Target, a DUF6888 domain-containing protein from Nostocales (possibly a single domain of it): MEPTPEQKTVMYRICQQLTKMYTPIYLVTTDTRTGDLIIIAGEEIEASISPEGKVSYESTEAEF

Starting binder, an antibody Fv: VH: QVQLVQSGAEVKKPGASVKVSCKASGYTFTKYDMHWVRQAPGQGLEWMGETIAIFDLITYNEKFKGKATMTRDTSTSTAYMELSSLRSEDTAVYYCTIMPSKRLSNSYWGQGTLVTVSS VL: DIVMTQTPLSLSVTPGQPASISCRSSQSLLSETREEGLEWYLQKPGQSPKLLIYKVSNRASGVPDRFSGSGSGTGFTLKISRVEAEDVGVYYCFQSSHAQETFGGGTKLEIK

The predicted pose of the binder on its target:
């Protein structure tokens, strides 16, 4: 399943930022049930990008 | 105590620019996304965009692309929203706000900044 | 863009009586993996907005239990079981389920 143009743009920006943070990217994949683009990075960063480009994320690093 | 303290009211002429600041305290600035919302006199709330904090990723309301520029300075925990080419219809109160997310079950709002654009 | 339509535009309520405000989205807010990002805010006269409800039905901290939210998909409701004088103001729904986030037009609540 190919990402949408919106997903590709958002993924590019997130990957640029993760590179600036020296944060390794462990997984970039599409959830075939939803069409969401999933990025797993660093110790506890998990982001999802919906087909229209809505970002949802979890991270524990920023609080501590 | 979470606080968002905005810069003071501004009076501007058409064609000018304005930069509204929003100084955050009481939380880790880089952890929570910031939204900007405007309210023209006597009107409802209008979402202008958000900065996704961890990724420094900005999603603008399409209406304000090219008009609004959202930036931030993490060393001073301050967000900025700049409006260019001001017109009279840009007269409004502008709010910064932190809205609910997966890790926040509440919201916090600045006190608002009135920008008046008149000849 | 997703339009959020609130009804009524205004209502006048006797203290102690219930009130109900409707919010309808032009597109579904449902997702298989994400909770619906439907929020309710109250803006009291002269104040910044304050969160009442997030994720359709969860009360924000400090919000009285006389406020409740419900709905799914395209139709959402805020209910006040017993209106009090401090409830006066303008109520807004807000959706954050889509990348272009939008407020409803607002519902003014007054005391009769």
């Amino acid at each position: 399943m190919e990402p949408t143009p919106e997903q590709k743009t958002v993924m590019y920006r997130i990957c640029q930022q993760l590179t600036k943070m020296y944060t390794p990217i462990y997984l970039v994949t599409t959830d075939t049930r939803t069409g969401d683009l999933i990025i797993i990075a660093g110790e506890e960063i998990e982001a999802s990008i919906s087909p229209e480009g809505k970002v949802s994320y979890e991270s524990t690093e920023a609080e501590f | 105590q979470v606080q968002l303290v905005q810069s003071g009211a501004e009076v501007k002429k058409p064609g000018a620019s304005v930069k509204v600041s929003c100084k955050a305290s009481g939380y880790t600035f880089t952890k929570y996304d910031m939204h900007w919302v405007r309210q023209a006199p006597g009107q409802g709330l209008e979402w202008m965009g958000e900065t996704i904090a961890i990724f420094d990723l900005i999603t603008y309301n399409e209406k304000f692309k090219g008009k609004a520029t959202m930036t931030r300075d993490t060393s001073t925990s301050t967000a900025y929203m700049e409006l260019s080419s001001l017109r009279s219809e840009d007269t409004a109160v502008y709010y910064c706000t932190i809205m609910p997310s997966k890790r926040l079950s509440n919201s916090y709002w600045g006190q608002g900044t009135l920008v008046t654009v008149s000849s | 863009d997703i339009v959020m339509t609130q009804t009524p535009l205004s209502l006048s309520v006797t203290p102690g009586q219930p009130a109900s405000i409707s919010c309808r989205s032009s597109q579904s807010l449902l997702s298989e993996t994400r909770e619906e990002g439907l929020e309710w805010y109250l803006q009291k006269p002269g104040q910044s907005p304050k969160l009442l409800i997030y994720k359709v039905s969860n009360r924000a901290s400090g919000v009285p239990d006389r406020f409740s939210g419900s709905g799914s998909g395209t139709g959402f409701t805020l209910k006040i079981s017993r209106v009090e004088a401090e409830d006066v103001g303008v109520y807004y729904c807000f959706q954050s389920s889509h990348a272009q986030e939008t407020f409803g037009g607002g519902t003014k609540l007054e005391i009769k």

The site spanned a helix carrying R13, I14 and L18, and neighbouring strands carrying I45, A47 and the stretch from K54 to E58. The heavy chain (HC) met the helix and the strand around Y57, while the light chain (LC) reached K54, E52 and D36. Binder residues are labelled HC or LC, target residues have no prefix, and numbering runs sequentially along each chain. All structures and outcomes here are a model's predictions, unverified by experiment.

The first design was HC K31->R, in CDR-H1, where the lysine only grazed Y57 and A62. Its predicted binding was on par with that of the starting antibody, which remained the running best. The arginine formed a salt bridge with E63, but light-chain contacts with D36 and S50 disappeared, possibly offsetting it.

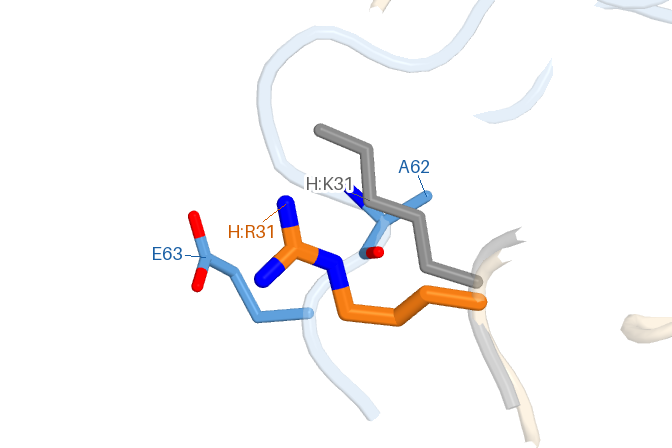
HC K31->R near target A62 and E63, with the old side chain in gray, the new one in orange and target residues in blue. Only one of the repeated predictions is pictured each time, with dashes for its possible hydrogen bonds; only those that persist from model to model count as bonds in the text.

LC E32->S shortened a CDR-L1 glutamate that brushed the target's R33 and T34. In the model, this form performed about as well as the running best and was not kept. The serine only skimmed T34, suggesting that neither side chain mattered much.

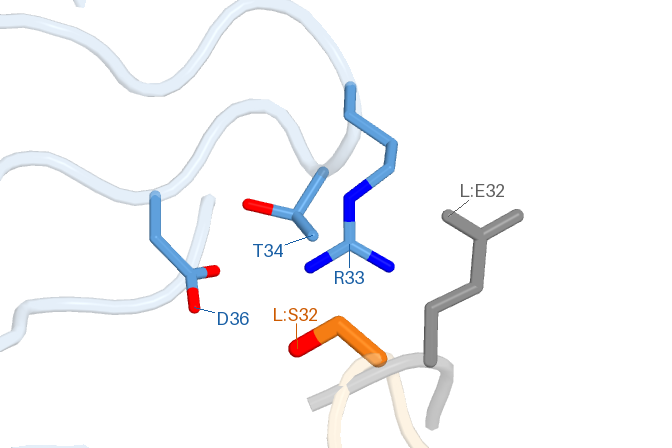
LC E32->S beside target R33, T34 and D36.

Next came HC I54->L + HC R103->M. The isoleucine, in CDR-H2, lay against I45 and Y57, and the arginine, in CDR-H3, hardly reached E58, S59 and T60. With both mutations in, the running best was predicted to be outperformed, and the pair was carried forward. The leucine contacted M21, Y57 and F64, the methionine settled along Y57, E58 and S59, and HC D56 gained a backbone hydrogen bond to R13. Better nonpolar packing around Y57 may have helped, though this design could not divide the credit.

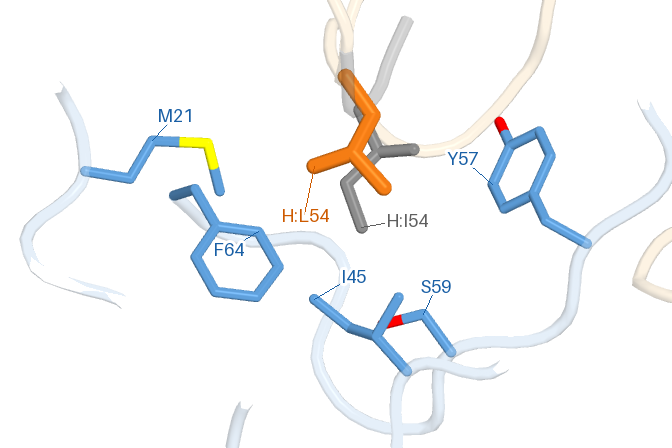
HC I54->L among target M21, I45, Y57, S59 and F64.

LC S97->R put a long, charged side chain in CDR-L3, where the serine had made only glancing contact with E52 and K54. Its computed binding was weaker than that of the running best. The arginine found no firm partner, and neighbouring LC S96 lost its backbone hydrogen bond to K54. The extra bulk and positive charge may have unsettled the loop beside that lysine.

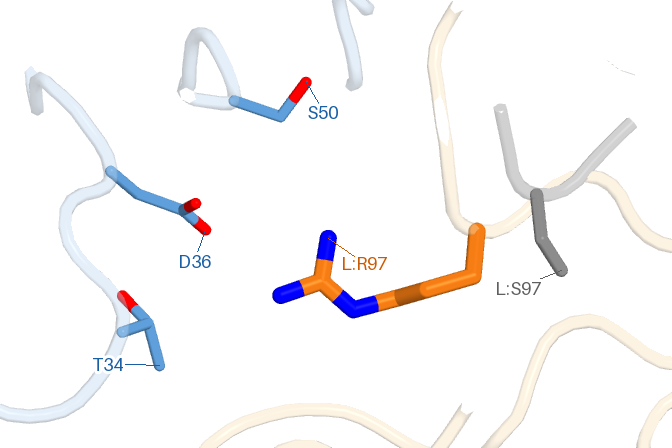
LC S97->R with target T34, D36 and S50.

HC L57->P replaced a CDR-H2 leucine that rested on R13 in the helix. Against the target, this form was predicted to perform far worse than the running best. The model could not place it reliably, leaving no new contacts to interpret. Proline restricts the backbone and lacks an amide hydrogen, so it may have distorted the loop.

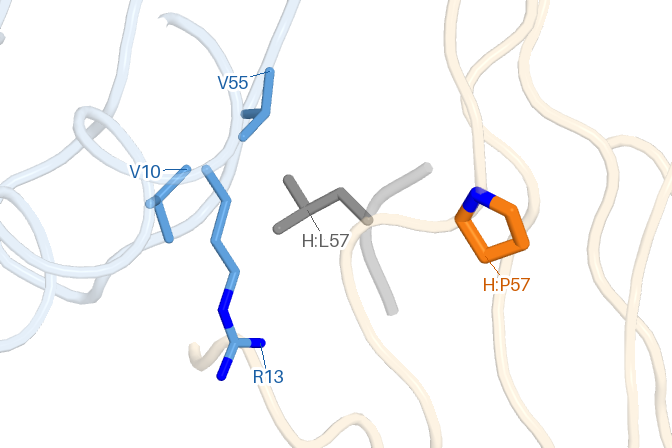
HC L57->P near target V10, R13 and V55.

HC F55->L changed the CDR-H2 phenylalanine that sat among I14, L18, A47 and Y57, between helix and strands. Here the running best was expected to remain the better binder by a wide margin. Again no trustworthy complex emerged. Leucine is hydrophobic too, but probably could not fill the space as the larger, flat ring did.

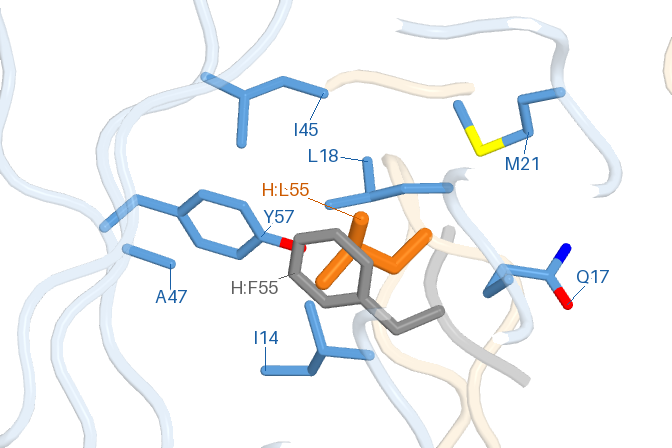
HC F55->L with target I14, Q17, L18, M21, I45, A47 and Y57.

HC D56->L removed the adjacent aspartate, which held R13 through a salt bridge and a backbone hydrogen bond. The variant's modelled binding was far weaker than that of the running best. The leucine leaned on Q17 and kept neither link to R13. A nonpolar contact was apparently a poor trade for pairing with the arginine.

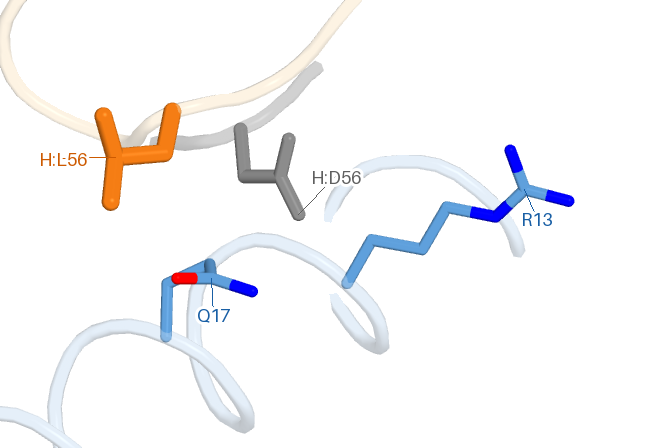
HC D56->L beside target R13 and Q17.

LC A99->T enlarged a CDR-L3 alanine that lay against E52 and K54. This form performed better than the running best in the prediction and took its place. The threonine packed along E52, G53 and K54 and added a backbone hydrogen bond to E52. Elsewhere, LC R34 picked up S48 and S50, while HC E50 lost a salt bridge to K54. The branched side chain plausibly fitted this bend in the target more snugly.

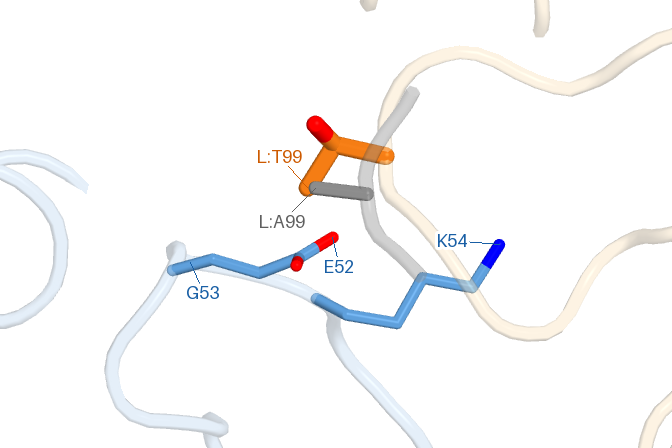
LC A99->T against target E52, G53 and K54.

HC L54->I restored the original isoleucine in place of a leucine that now contacted just Y57. With this reversal, the running best was predicted to stay the better binder. The isoleucine touched M21, I45, Y57 and F64, so the contacts did not explain the drop. The result did suggest that leucine had contributed to the earlier double mutation's gain.

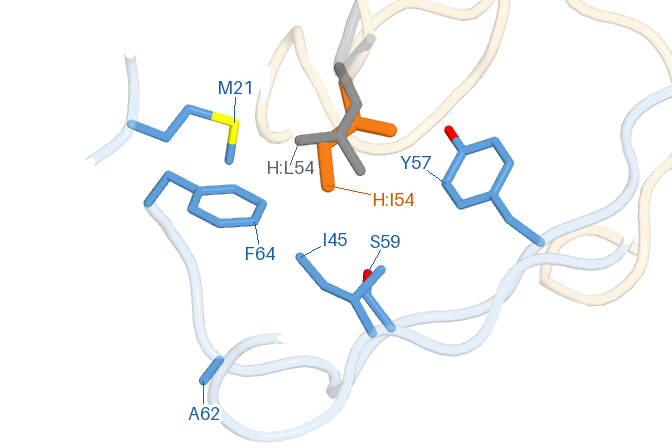
HC L54->I among target M21, I45, Y57, S59, A62 and F64.

HC I52->M altered a CDR-H2 isoleucine seated on V55 and Y57. Binding for this variant was computed to be weaker than for the running best. Methionine reached the same residues, so the contacts gave no clear reason. Perhaps the stiffer, branched isoleucine held its shape better against the strand.

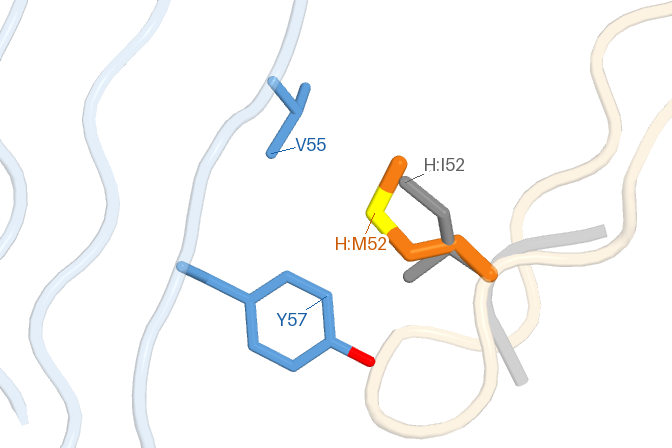
HC I52->M against target V55 and Y57.

LC T99->S took a methyl group from the threonine that lined E52, G53 and K54. The serine form was predicted to perform worse than the running best. It made only faint contact with E52 and K54, and the backbone hydrogen bond was gone. Since both alanine and serine trailed threonine, its fuller shape seemed to matter more than simply having a hydroxyl.

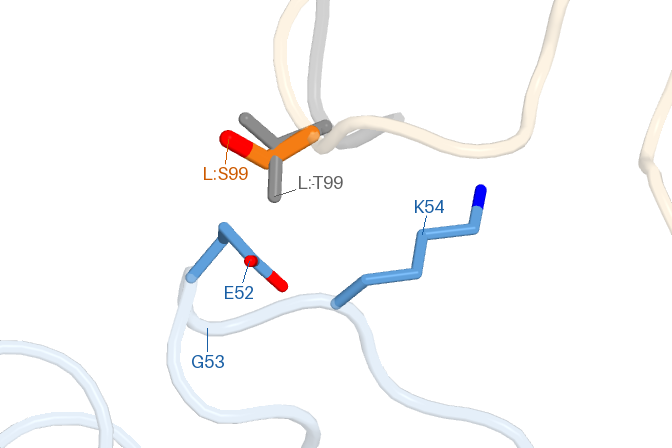
LC T99->S beside target E52, G53 and K54.

HC D33->A trimmed a CDR-H1 aspartate that pressed against Y57 and hydrogen-bonded to it. Once this mutation was made, the running best was outperformed in the model, and the alanine was kept. HC A33 and HC K31 both made backbone hydrogen bonds to Y57, although LC R34 let go of S48 and S50. A small, uncharged side chain probably let the loop approach the tyrosine without burying a charge.

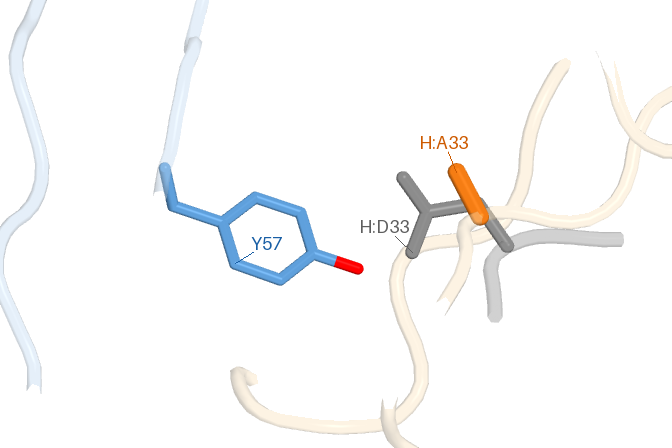
HC D33->A next to target Y57.

HC A33->V + LC E101->D changed both that alanine, with its backbone bond to Y57, and a CDR-L3 glutamate salt-bridged to K54. The pair's predicted binding was far weaker than that of the running best. The valine lost the bond and scarcely met Y57, whereas the aspartate kept the salt bridge. Crowding by valine was one possibility and aspartate's shorter reach another, but neither mutation was tested alone.

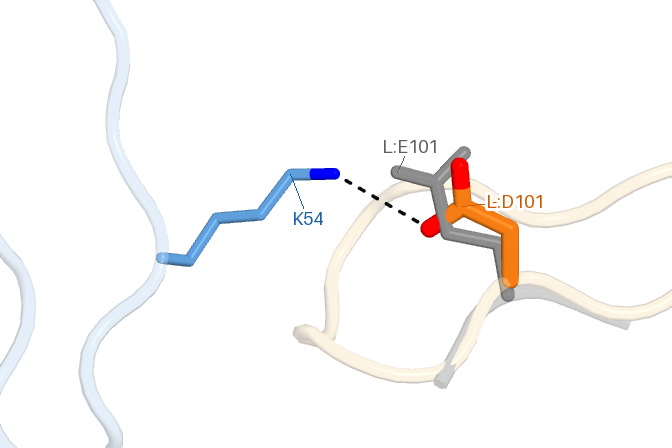
LC E101->D with target K54.

HC F55->Y added a hydroxyl to the ring then nestled among I14, I45, A47 and Y57. In the model, this form performed far worse than the running best. The tyrosine still touched I14, A47 and Y57 but exchanged I45 for V55, and other packing on Y57, E52 and G53 was lost. A polar tip likely sat badly in this greasy pocket, which had now disfavored both a smaller and a more polar residue.

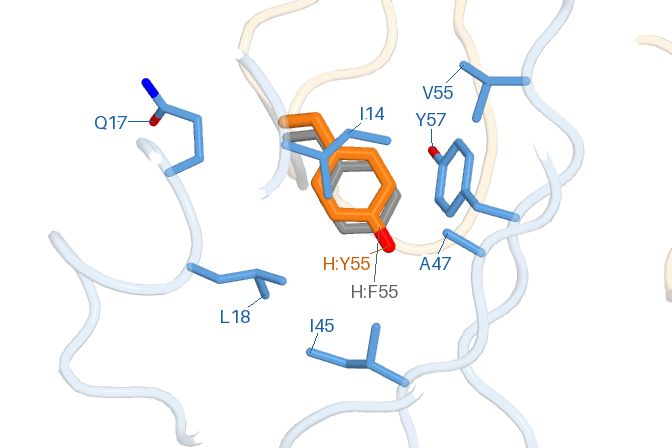
HC F55->Y with target I14, Q17, L18, I45, A47, V55 and Y57.

LC R34->L swapped a CDR-L1 arginine that by now only brushed T34 and D36. With leucine there, the running best was expected to be roughly matched, and it stayed in place. The leucine made no lasting contact, suggesting that the interface did not depend on this position, despite its salt bridge to D36 in the starting antibody.

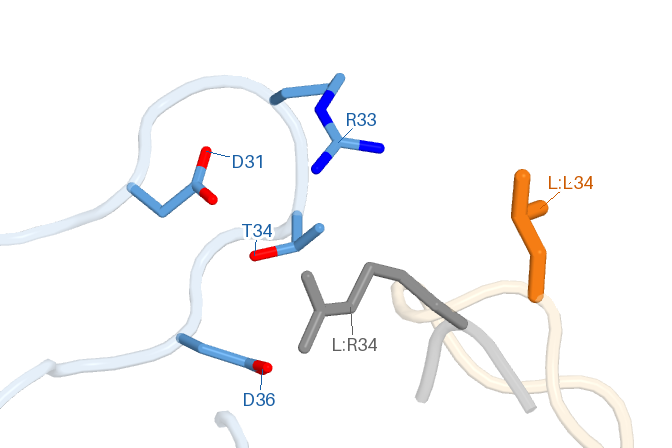
LC R34->L near target D31, R33, T34 and D36.

HC K102->R changed a CDR-H3 lysine that rested on E58. Its computed binding was about level with that of the running best, so it was not adopted. The arginine formed a salt bridge with E46, hydrogen-bonded to S48 and S56, and lay along S56 to E58. These contacts did not account for the tie, though the cost of stripping water from polar groups may have cancelled their benefit.

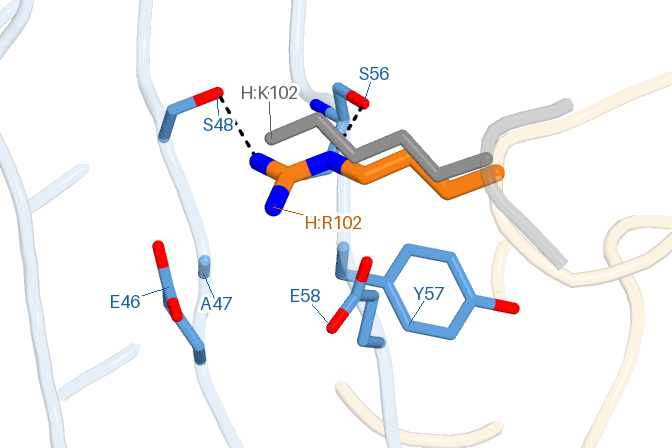
HC K102->R with target E46, A47, S48, S56, Y57 and E58.

HC M103->Q put a polar side chain in place of the methionine spanning Y57, E58 and S59. This form was predicted to perform on a par with the running best, which kept its methionine. The glutamine gave up Y57, stayed on E58 and hydrogen-bonded to the backbone of S59, apparently an even trade.

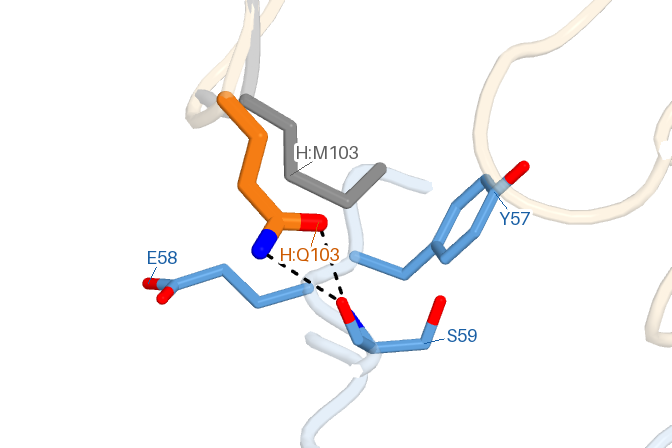
HC M103->Q along target Y57, E58 and S59.

The best design overall carried HC D33->A + HC I54->L + HC R103->M + LC A99->T. It had a confidently modelled interface and was predicted to bind far better than the starting antibody.

Final sequence: VH: QVQLVQSGAEVKKPGASVKVSCKASGYTFTKYAMHWVRQAPGQGLEWMGETIALFDLITYNEKFKGKATMTRDTSTSTAYMELSSLRSEDTAVYYCTIMPSKMLSNSYWGQGTLVTVSS VL: DIVMTQTPLSLSVTPGQPASISCRSSQSLLSETREEGLEWYLQKPGQSPKLLIYKVSNRASGVPDRFSGSGSGTGFTLKISRVEAEDVGVYYCFQSSHTQETFGGGTKLEIK

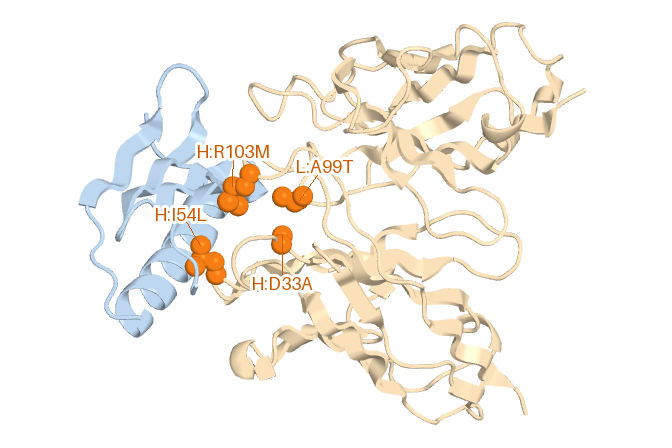
The final complex, with the target in pale blue, the binder in pale orange and side chains that differ from the start as orange spheres.

For this target, the predictions favored a closely fitted CDR-H2 across the helix and strands. That meant phenylalanine at HC 55 for the pocket of I14, I45, A47 and Y57, isoleucine at HC 52 on V55 and Y57, and leucine at HC 54 beside Y57. Aspartate at HC 56 and leucine at HC 57 held the helix at R13. In CDR-H1, a small alanine at HC 33 was preferred, with the backbone bonding to Y57.

On the light chain, the predictions favored threonine at LC 99 against E52, G53 and K54, with LC S96 and LC E101 also engaging K54. HC 31, HC 102, LC 32 and LC 34 tolerated the substitutions tried, and HC 103 accepted methionine or glutamine. Added salt bridges did not by themselves improve predicted binding.

The largest predicted losses came from shrinking the HC 55 ring or making it polar, putting leucine at HC 56 or proline at HC 57, and combining valine at HC 33 with aspartate at LC 101. The model also disfavored arginine at LC 97, methionine at HC 52, isoleucine at HC 54 and smaller side chains at LC 99.